The nanobody covered a largely hydrophobic surface of fatty acid binding protein 6 from estrildid finches (Estrildidae), where a helical region meets the neighbouring strands and loops.

Target sequence: MAFSGKYEFEGDENYDAFVQKIGLPSDKVEMGRNCKIVTEVVQNGNDFTWTQHFPGGRTTTNTFTVGKEADMETMGGKKFKATVKMEDGKLVADFPNYRHTAEICGGKLVEISTSSGVVYKRTSKKIA

Starting nanobody: EVQLVESGGGLVQAGGSLRLSCVASGIELSYLALAWYRQPPGNERDWVATILEFREFYADSVKGRFTVSRDNAKNTLYLQMNSLEPEDTATYYCWDPLNNIWGQGTLVTVSS

Numbering is sequential along each chain, with no antibody scheme applied. All structures and effects on binding here are computational predictions, presumably sensible but not measured.

At the start, the binder's CDR1 lay against target Phe18, Ile22 and Phe95 to Tyr98. CDR2 stretched from target Ile22 and Leu24 to Phe54 and Met75, while CDR3 met Lys21, Ile22, Asn97, Ser115 and Ser116. Each variant was made from, and compared with, the best design so far, called the reference.

## Variant 1: position 32

Mutating binder Leu32 to Trp, in CDR1, ranked lower than the starting design. The leucine had rested against target Phe18, Ile22 and Tyr98. The variant could not be placed reliably, so the bulky indole may have been hard to accommodate in this particular background.

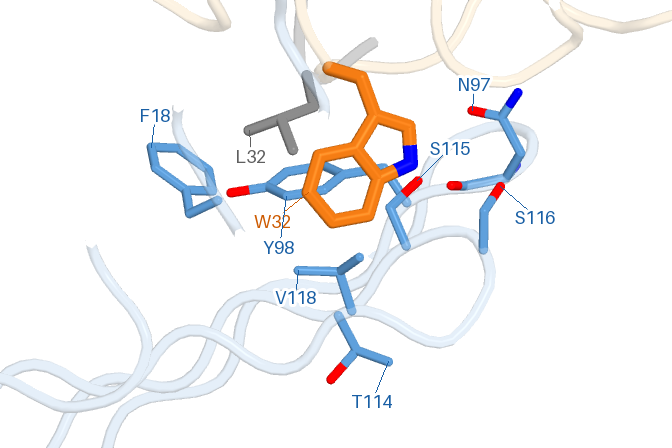
Leu32 to Trp overlaid on the earlier pose near target Phe18 and Tyr98, with the old side chain gray, the new one orange and target residues blue. The close-ups each come from a single predicted structure, whose polar contacts are dashed; the text counts only contacts that most of the models share.

## Variant 2: position 97

Pro97 to Val, in the binder's CDR3, was expected to hurt binding. Proline had touched target Ile22, and valine gave no dependable pose. Both are nonpolar, so proline's compact ring or its restraint on the loop may have mattered.

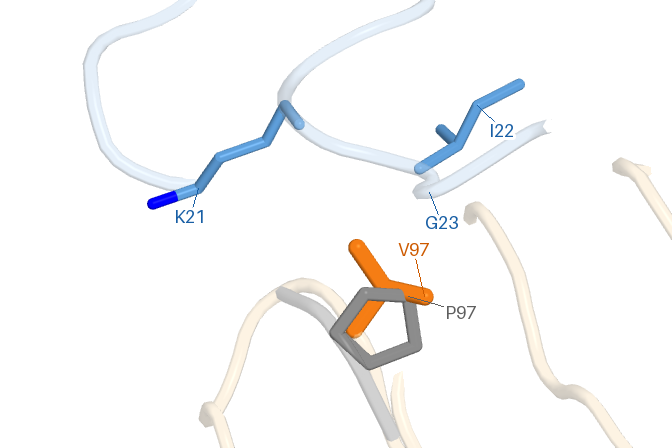
Pro97 to Val overlaid on the earlier pose beside target Lys21, Ile22 and Gly23.

## Variant 3: position 98

Changing binder Leu98 to Ile, also in CDR3, was predicted to be tolerated, ranking about level with the reference. Isoleucine kept the packing on target Lys21 and the backbone hydrogen bond to Ser116, but lost touch with Ser115. Leucine stayed.

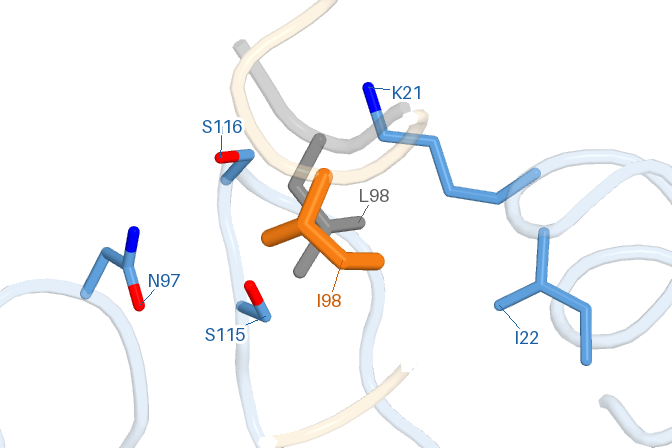
Leu98 to Ile with target Lys21, Ser115 and Ser116.

## Variant 4: position 54

Binder Phe54 to Trp, in CDR2, ranked higher. Phenylalanine had packed against the target's own Phe54 and made a backbone hydrogen bond with Met75. Tryptophan instead reached target Phe18 and Tyr120, suggesting room for a larger ring among these aromatics. This became the reference.

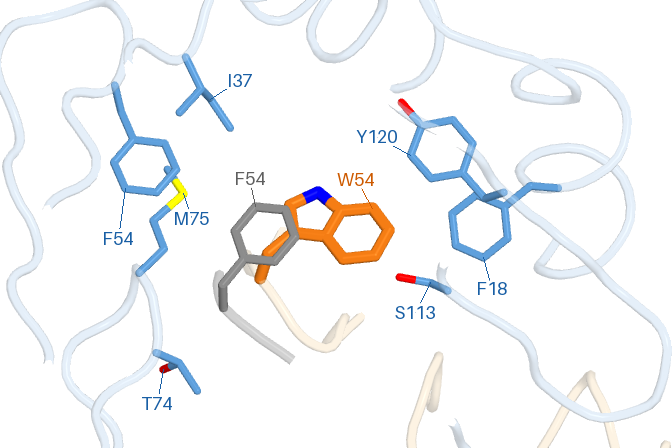
Phe54 to Trp among target Phe18, Phe54, Met75 and Tyr120.

## Variant 5: position 98

With Leu98 to Arg, the nanobody was far less likely to bind, by the model. Leucine had leaned on target Lys21, and arginine left the pose uncertain. A positive charge beside that lysine was plausibly a poor substitute for a hydrophobic contact.

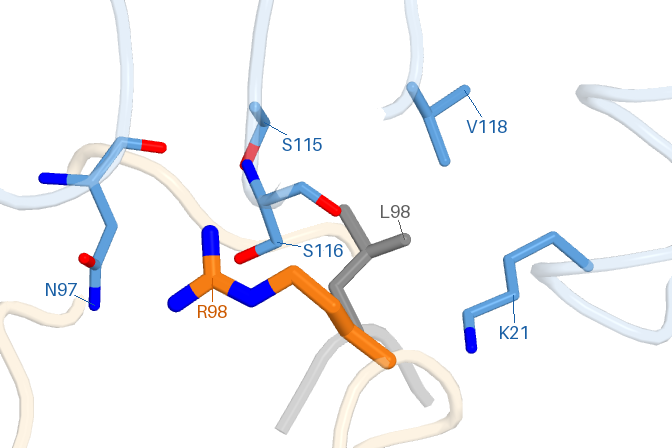
Leu98 to Arg overlaid on the earlier pose near target Lys21, Ser115 and Val118.

## Variant 6: position 52

Leu52 to Arg, in the binder's CDR2, was predicted to be severely damaging. In the reference this leucine sat against target Phe18. No convincing complex emerged with arginine, perhaps because it brought a long, charged side chain into a nonpolar spot.

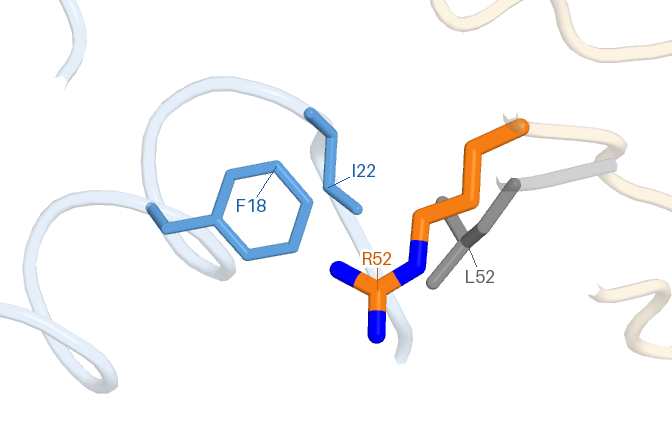
Leu52 to Arg overlaid on the earlier pose beside target Phe18 and Ile22.

## Variant 7: position 52

Binder Leu52 to Tyr ranked worse. An aromatic ring might seem a natural partner for target Phe18, but leucine's contact gave way to an unreliable pose. The site may have been sensitive to size and shape as well as charge.

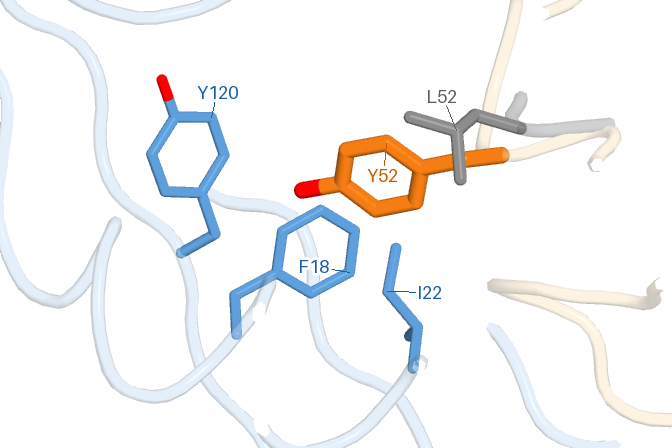
Leu52 to Tyr overlaid on the earlier pose near target Phe18, Ile22 and Tyr120.

## Variant 8: positions 32, 52 and 55

Together, binder Leu32 to Phe, Leu52 to Phe and Arg55 to Leu ranked far lower. Leu32 had contacted target Phe18, Tyr98 and Ser115, Leu52 had shared Phe18, and Arg55 had lain on Met75. The pose became uncertain. Crowding around Phe18 was possible, but no single mutation could be blamed.

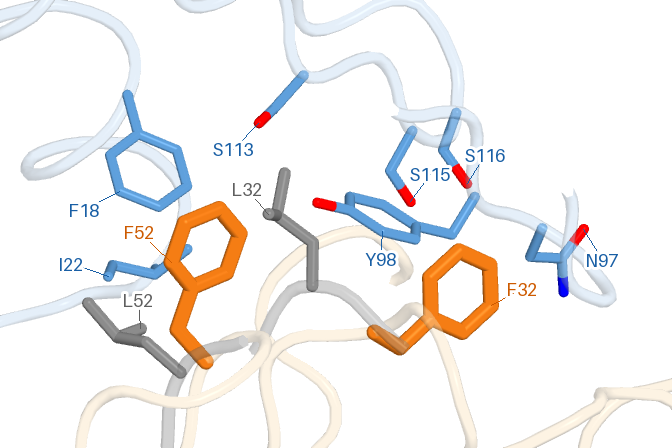
Leu32 to Phe and Leu52 to Phe overlaid on the earlier pose near target Phe18, Ile22 and Tyr98.

## Variant 9: position 56

Swapping binder Glu56 to Lys, in CDR2, was expected to hurt. The glutamate had only grazed target Thr74, Gly76 and Lys78, yet the variant had no trustworthy pose. Charge acts at a distance, so repulsion from Lys78 was a reasonable explanation.

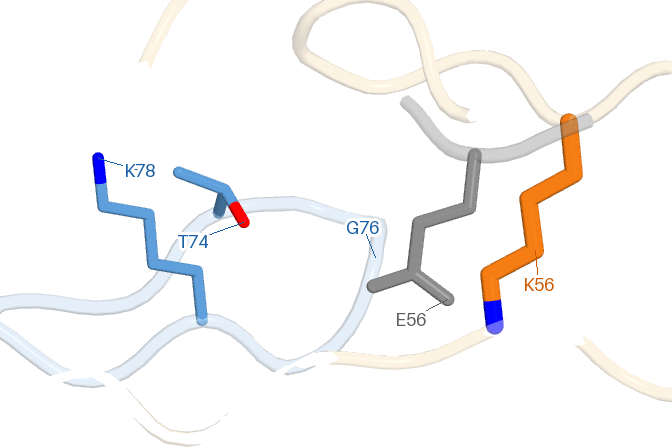
Glu56 to Lys with target Thr74, Gly76 and Lys78.

## Variant 10: positions 28, 52 and 97

The combination of binder Glu28 to Asn, Leu52 to Met and Pro97 to Gln ranked much worse. Glu28 had packed on target Pro96, with a backbone hydrogen bond to Asn97, while Leu52 and Pro97 had covered target Phe18 and Ile22. The model found no clear pose, and the individual effects could not be separated.

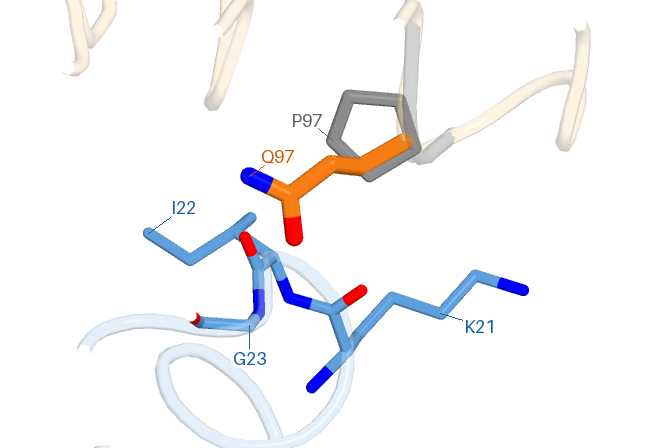
Pro97 to Gln overlaid on the earlier pose beside target Lys21, Ile22 and Gly23.

## Variant 11: positions 31, 58 and 98

Binder Tyr31 to Phe, Tyr58 to Glu and Leu98 to Phe were jointly predicted to be advantageous. In CDR1, Phe31 kept tyrosine's contacts with target Phe95 and Tyr98 and added Phe80. Where Leu98 had packed only on target Lys21, Phe98 also reached Phe18, Ile22 and Ser115, and its backbone bonded to Ser116.

In CDR2, Glu58 merely brushed target Lys28, to which Tyr58 had made a backbone hydrogen bond, and binder Arg55 lost contact with target Met75. Broader hydrophobic packing may have outweighed these losses, though this variant could not apportion credit. All three mutations entered the reference.

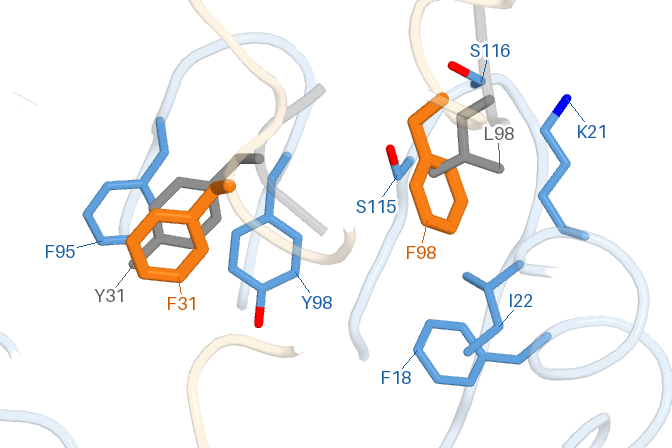
Leu98 to Phe and Tyr31 to Phe with target Phe18, Lys21, Ile22, Phe95 and Tyr98.

## Variant 12: position 31

Reverting binder Phe31 to Tyr ranked lower. The ring still met target Phe95 and Tyr98 but no longer Phe80, and a new contact between binder Trp54 and target Phe54 did not compensate. The hydroxyl probably suited this aromatic cluster poorly, which supported keeping Phe31.

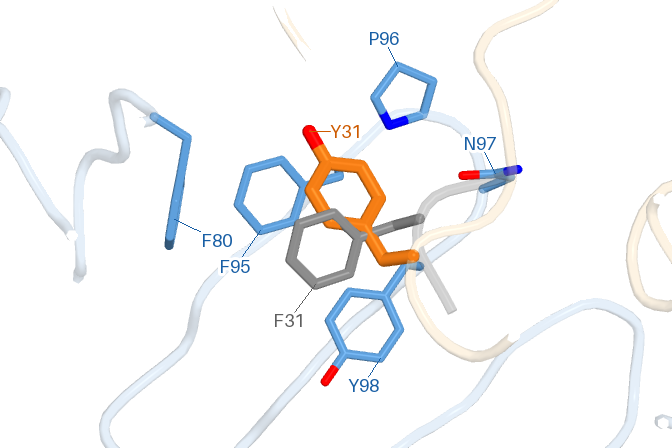
Phe31 to Tyr beside target Phe80, Phe95 and Tyr98.

## Variant 13: position 32

Leu32 to Trp, tried on the current reference, made the nanobody far more likely to bind, by the model. Tryptophan kept leucine's contacts with target Phe18, Tyr98 and Ser115 and extended to Ser113, Thr114, Val118 and Tyr120. Backbone hydrogen bonds also appeared from binder Phe31, Leu52 and Phe98 to target Pro96, Lys78 and Asn97, respectively. Trp32 was carried forward.

The same mutation had ranked lower in variant 1. The intervening changes at binder positions 31, 54, 58 and 98 may have seated the loops so that the indole could fit, although which of them mattered was not established.

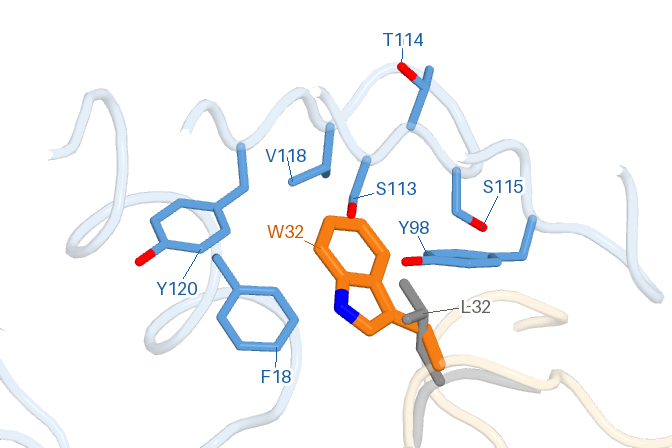
Leu32 to Trp among target Phe18, Tyr98, Ser113, Val118 and Tyr120.

## Variant 14: position 58

Binder Glu58 to Phe left the ranking essentially unchanged. Both residues hydrogen-bonded to target Lys28 through the backbone, which probably explained why such different side chains were interchangeable. Glu58 stayed.

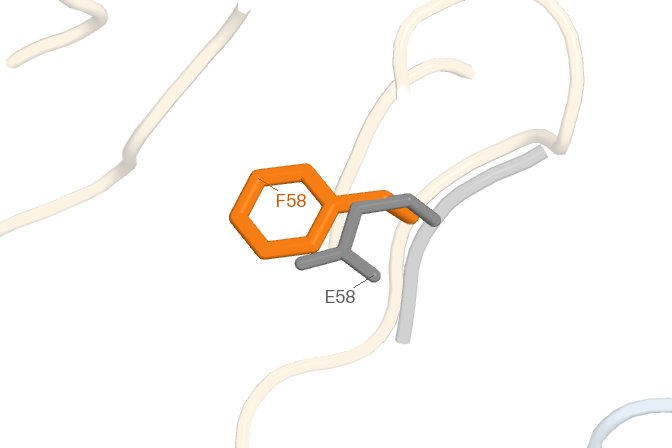
Glu58 to Phe, with no target residue near enough to be drawn.

## Variant 15: position 97

Mutating binder Pro97 to Tyr was expected to hurt badly. Proline had still been resting on target Ile22, and tyrosine yielded no reliable pose. As with valine, the loop may have needed proline's shape, and the extra bulk could have added to the problem.

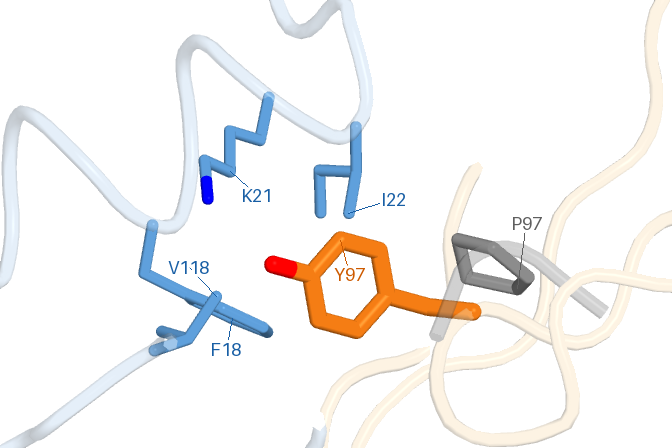
Pro97 to Tyr near target Phe18, Lys21, Ile22 and Val118.

## Variant 16: positions 52, 98 and 99

A variant carrying binder Leu52 to Val, Phe98 to His and Asn99 to Arg ranked far worse. Leu52 had packed on target Phe18, Phe98 had spanned Phe18, Lys21, Ile22, Ser115 and Val118, and Asn99 had hydrogen-bonded to target Asn97. The pose was now doubtful. Reduced hydrophobic coverage was a plausible cause, but none of these mutations was tested alone.

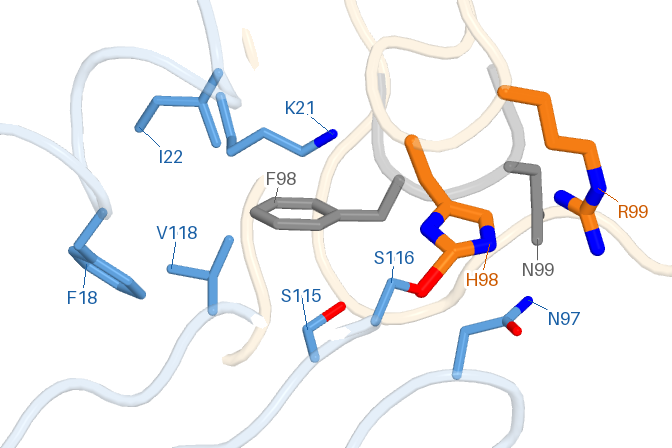
Phe98 to His and Asn99 to Arg near target Lys21, Ile22, Asn97 and Ser115.

## Variant 17: position 98

Returning binder Phe98 to Leu was predicted to be strongly damaging. Leucine held only target Lys21 and the backbone bond to Ser116, giving up Phe18, Ile22, Asn97, Ser115 and Val118. Binder Trp32 also lost target Thr114, and the backbone bonds from binder Phe31 and Leu52 disappeared.

New contacts of binder Phe57 with target Met31 and binder Trp95 with target Gly23 did not make up for this. The ring at position 98 apparently helped seat the other loops too.

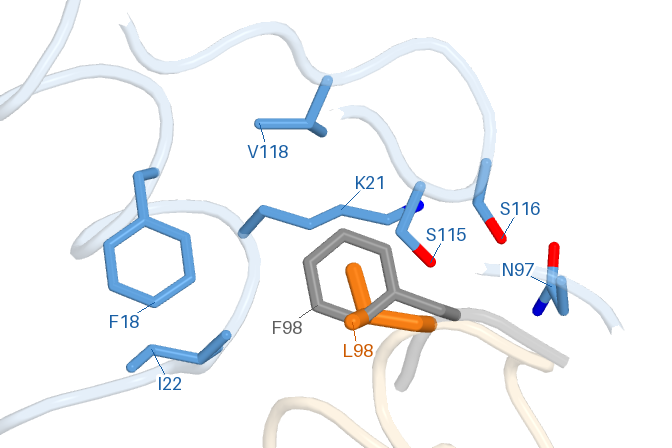
Phe98 to Leu with target Phe18, Lys21, Ile22, Ser115 and Val118.

## Variant 18: positions 50, 52 and 57

With Thr50 to Asp, Leu52 to Tyr and Phe57 to Ile, all in CDR2, the binder ranked much lower. Thr50 and Phe57 had both touched target Leu24, Phe57 had also met Lys28, and Leu52 had lain on Phe18. The variant could not be positioned with confidence. Tyr52 had already fared poorly alone, and a charge beside target Leu24 may have added a penalty.

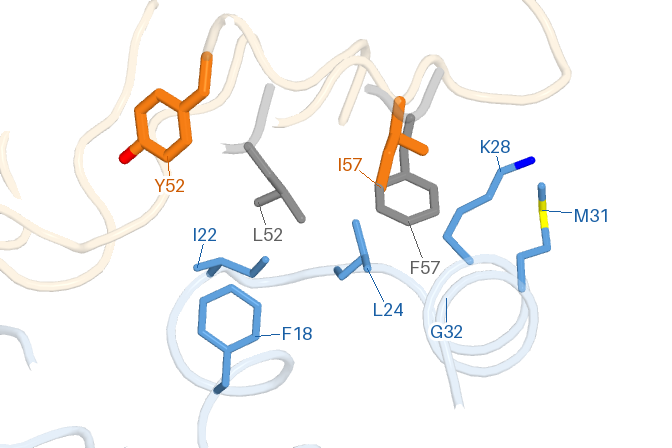
Leu52 to Tyr and Phe57 to Ile overlaid on the earlier pose near target Phe18, Ile22, Leu24 and Lys28.

## What the predictions favored

The best design was variant 13, which ranked far higher than the start and had a confidently predicted interface. It carried Tyr31 to Phe, Leu32 to Trp, Phe54 to Trp, Tyr58 to Glu and Leu98 to Phe.

Final nanobody: EVQLVESGGGLVQAGGSLRLSCVASGIELSFWALAWYRQPPGNERDWVATILEWREFEADSVKGRFTVSRDNAKNTLYLQMNSLEPEDTATYYCWDPFNNIWGQGTLVTVSS

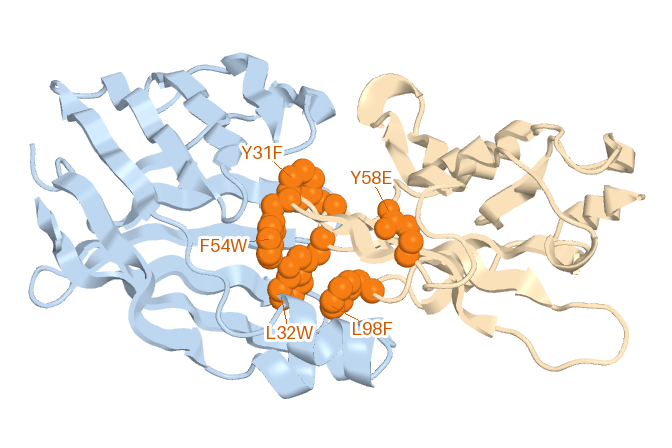
The whole final complex, with the target pale blue, the binder pale orange and the side chains that differ from the start as orange spheres.

The predictions favored large aromatic side chains at four binder positions. Phe31 met target Phe80, Phe95 and Tyr98, while Trp54 ended up against target Cys35, Phe54 and Met75. Phe98 covered the helix bearing target Phe18, Lys21 and Ile22. Trp32 lay between target Phe18, Tyr98 and the strand residues from Ser113 to Tyr120, but helped only once other mutations were in place.

Elsewhere the model preferred compact nonpolar residues, with binder Leu52 on target Phe18 and binder Pro97 on target Ile22. Every variant that replaced either ranked lower. At the edge, binder Glu56 and Asp60 formed salt bridges with target Lys78 and Lys28, respectively, while position 58 accepted either an acid or a ring.

By these predictions, the things to avoid were a positive charge at binder position 52, 56 or 98, an aromatic ring at 52 or 97, a hydroxyl on the ring at 31, and a return to leucine at 98.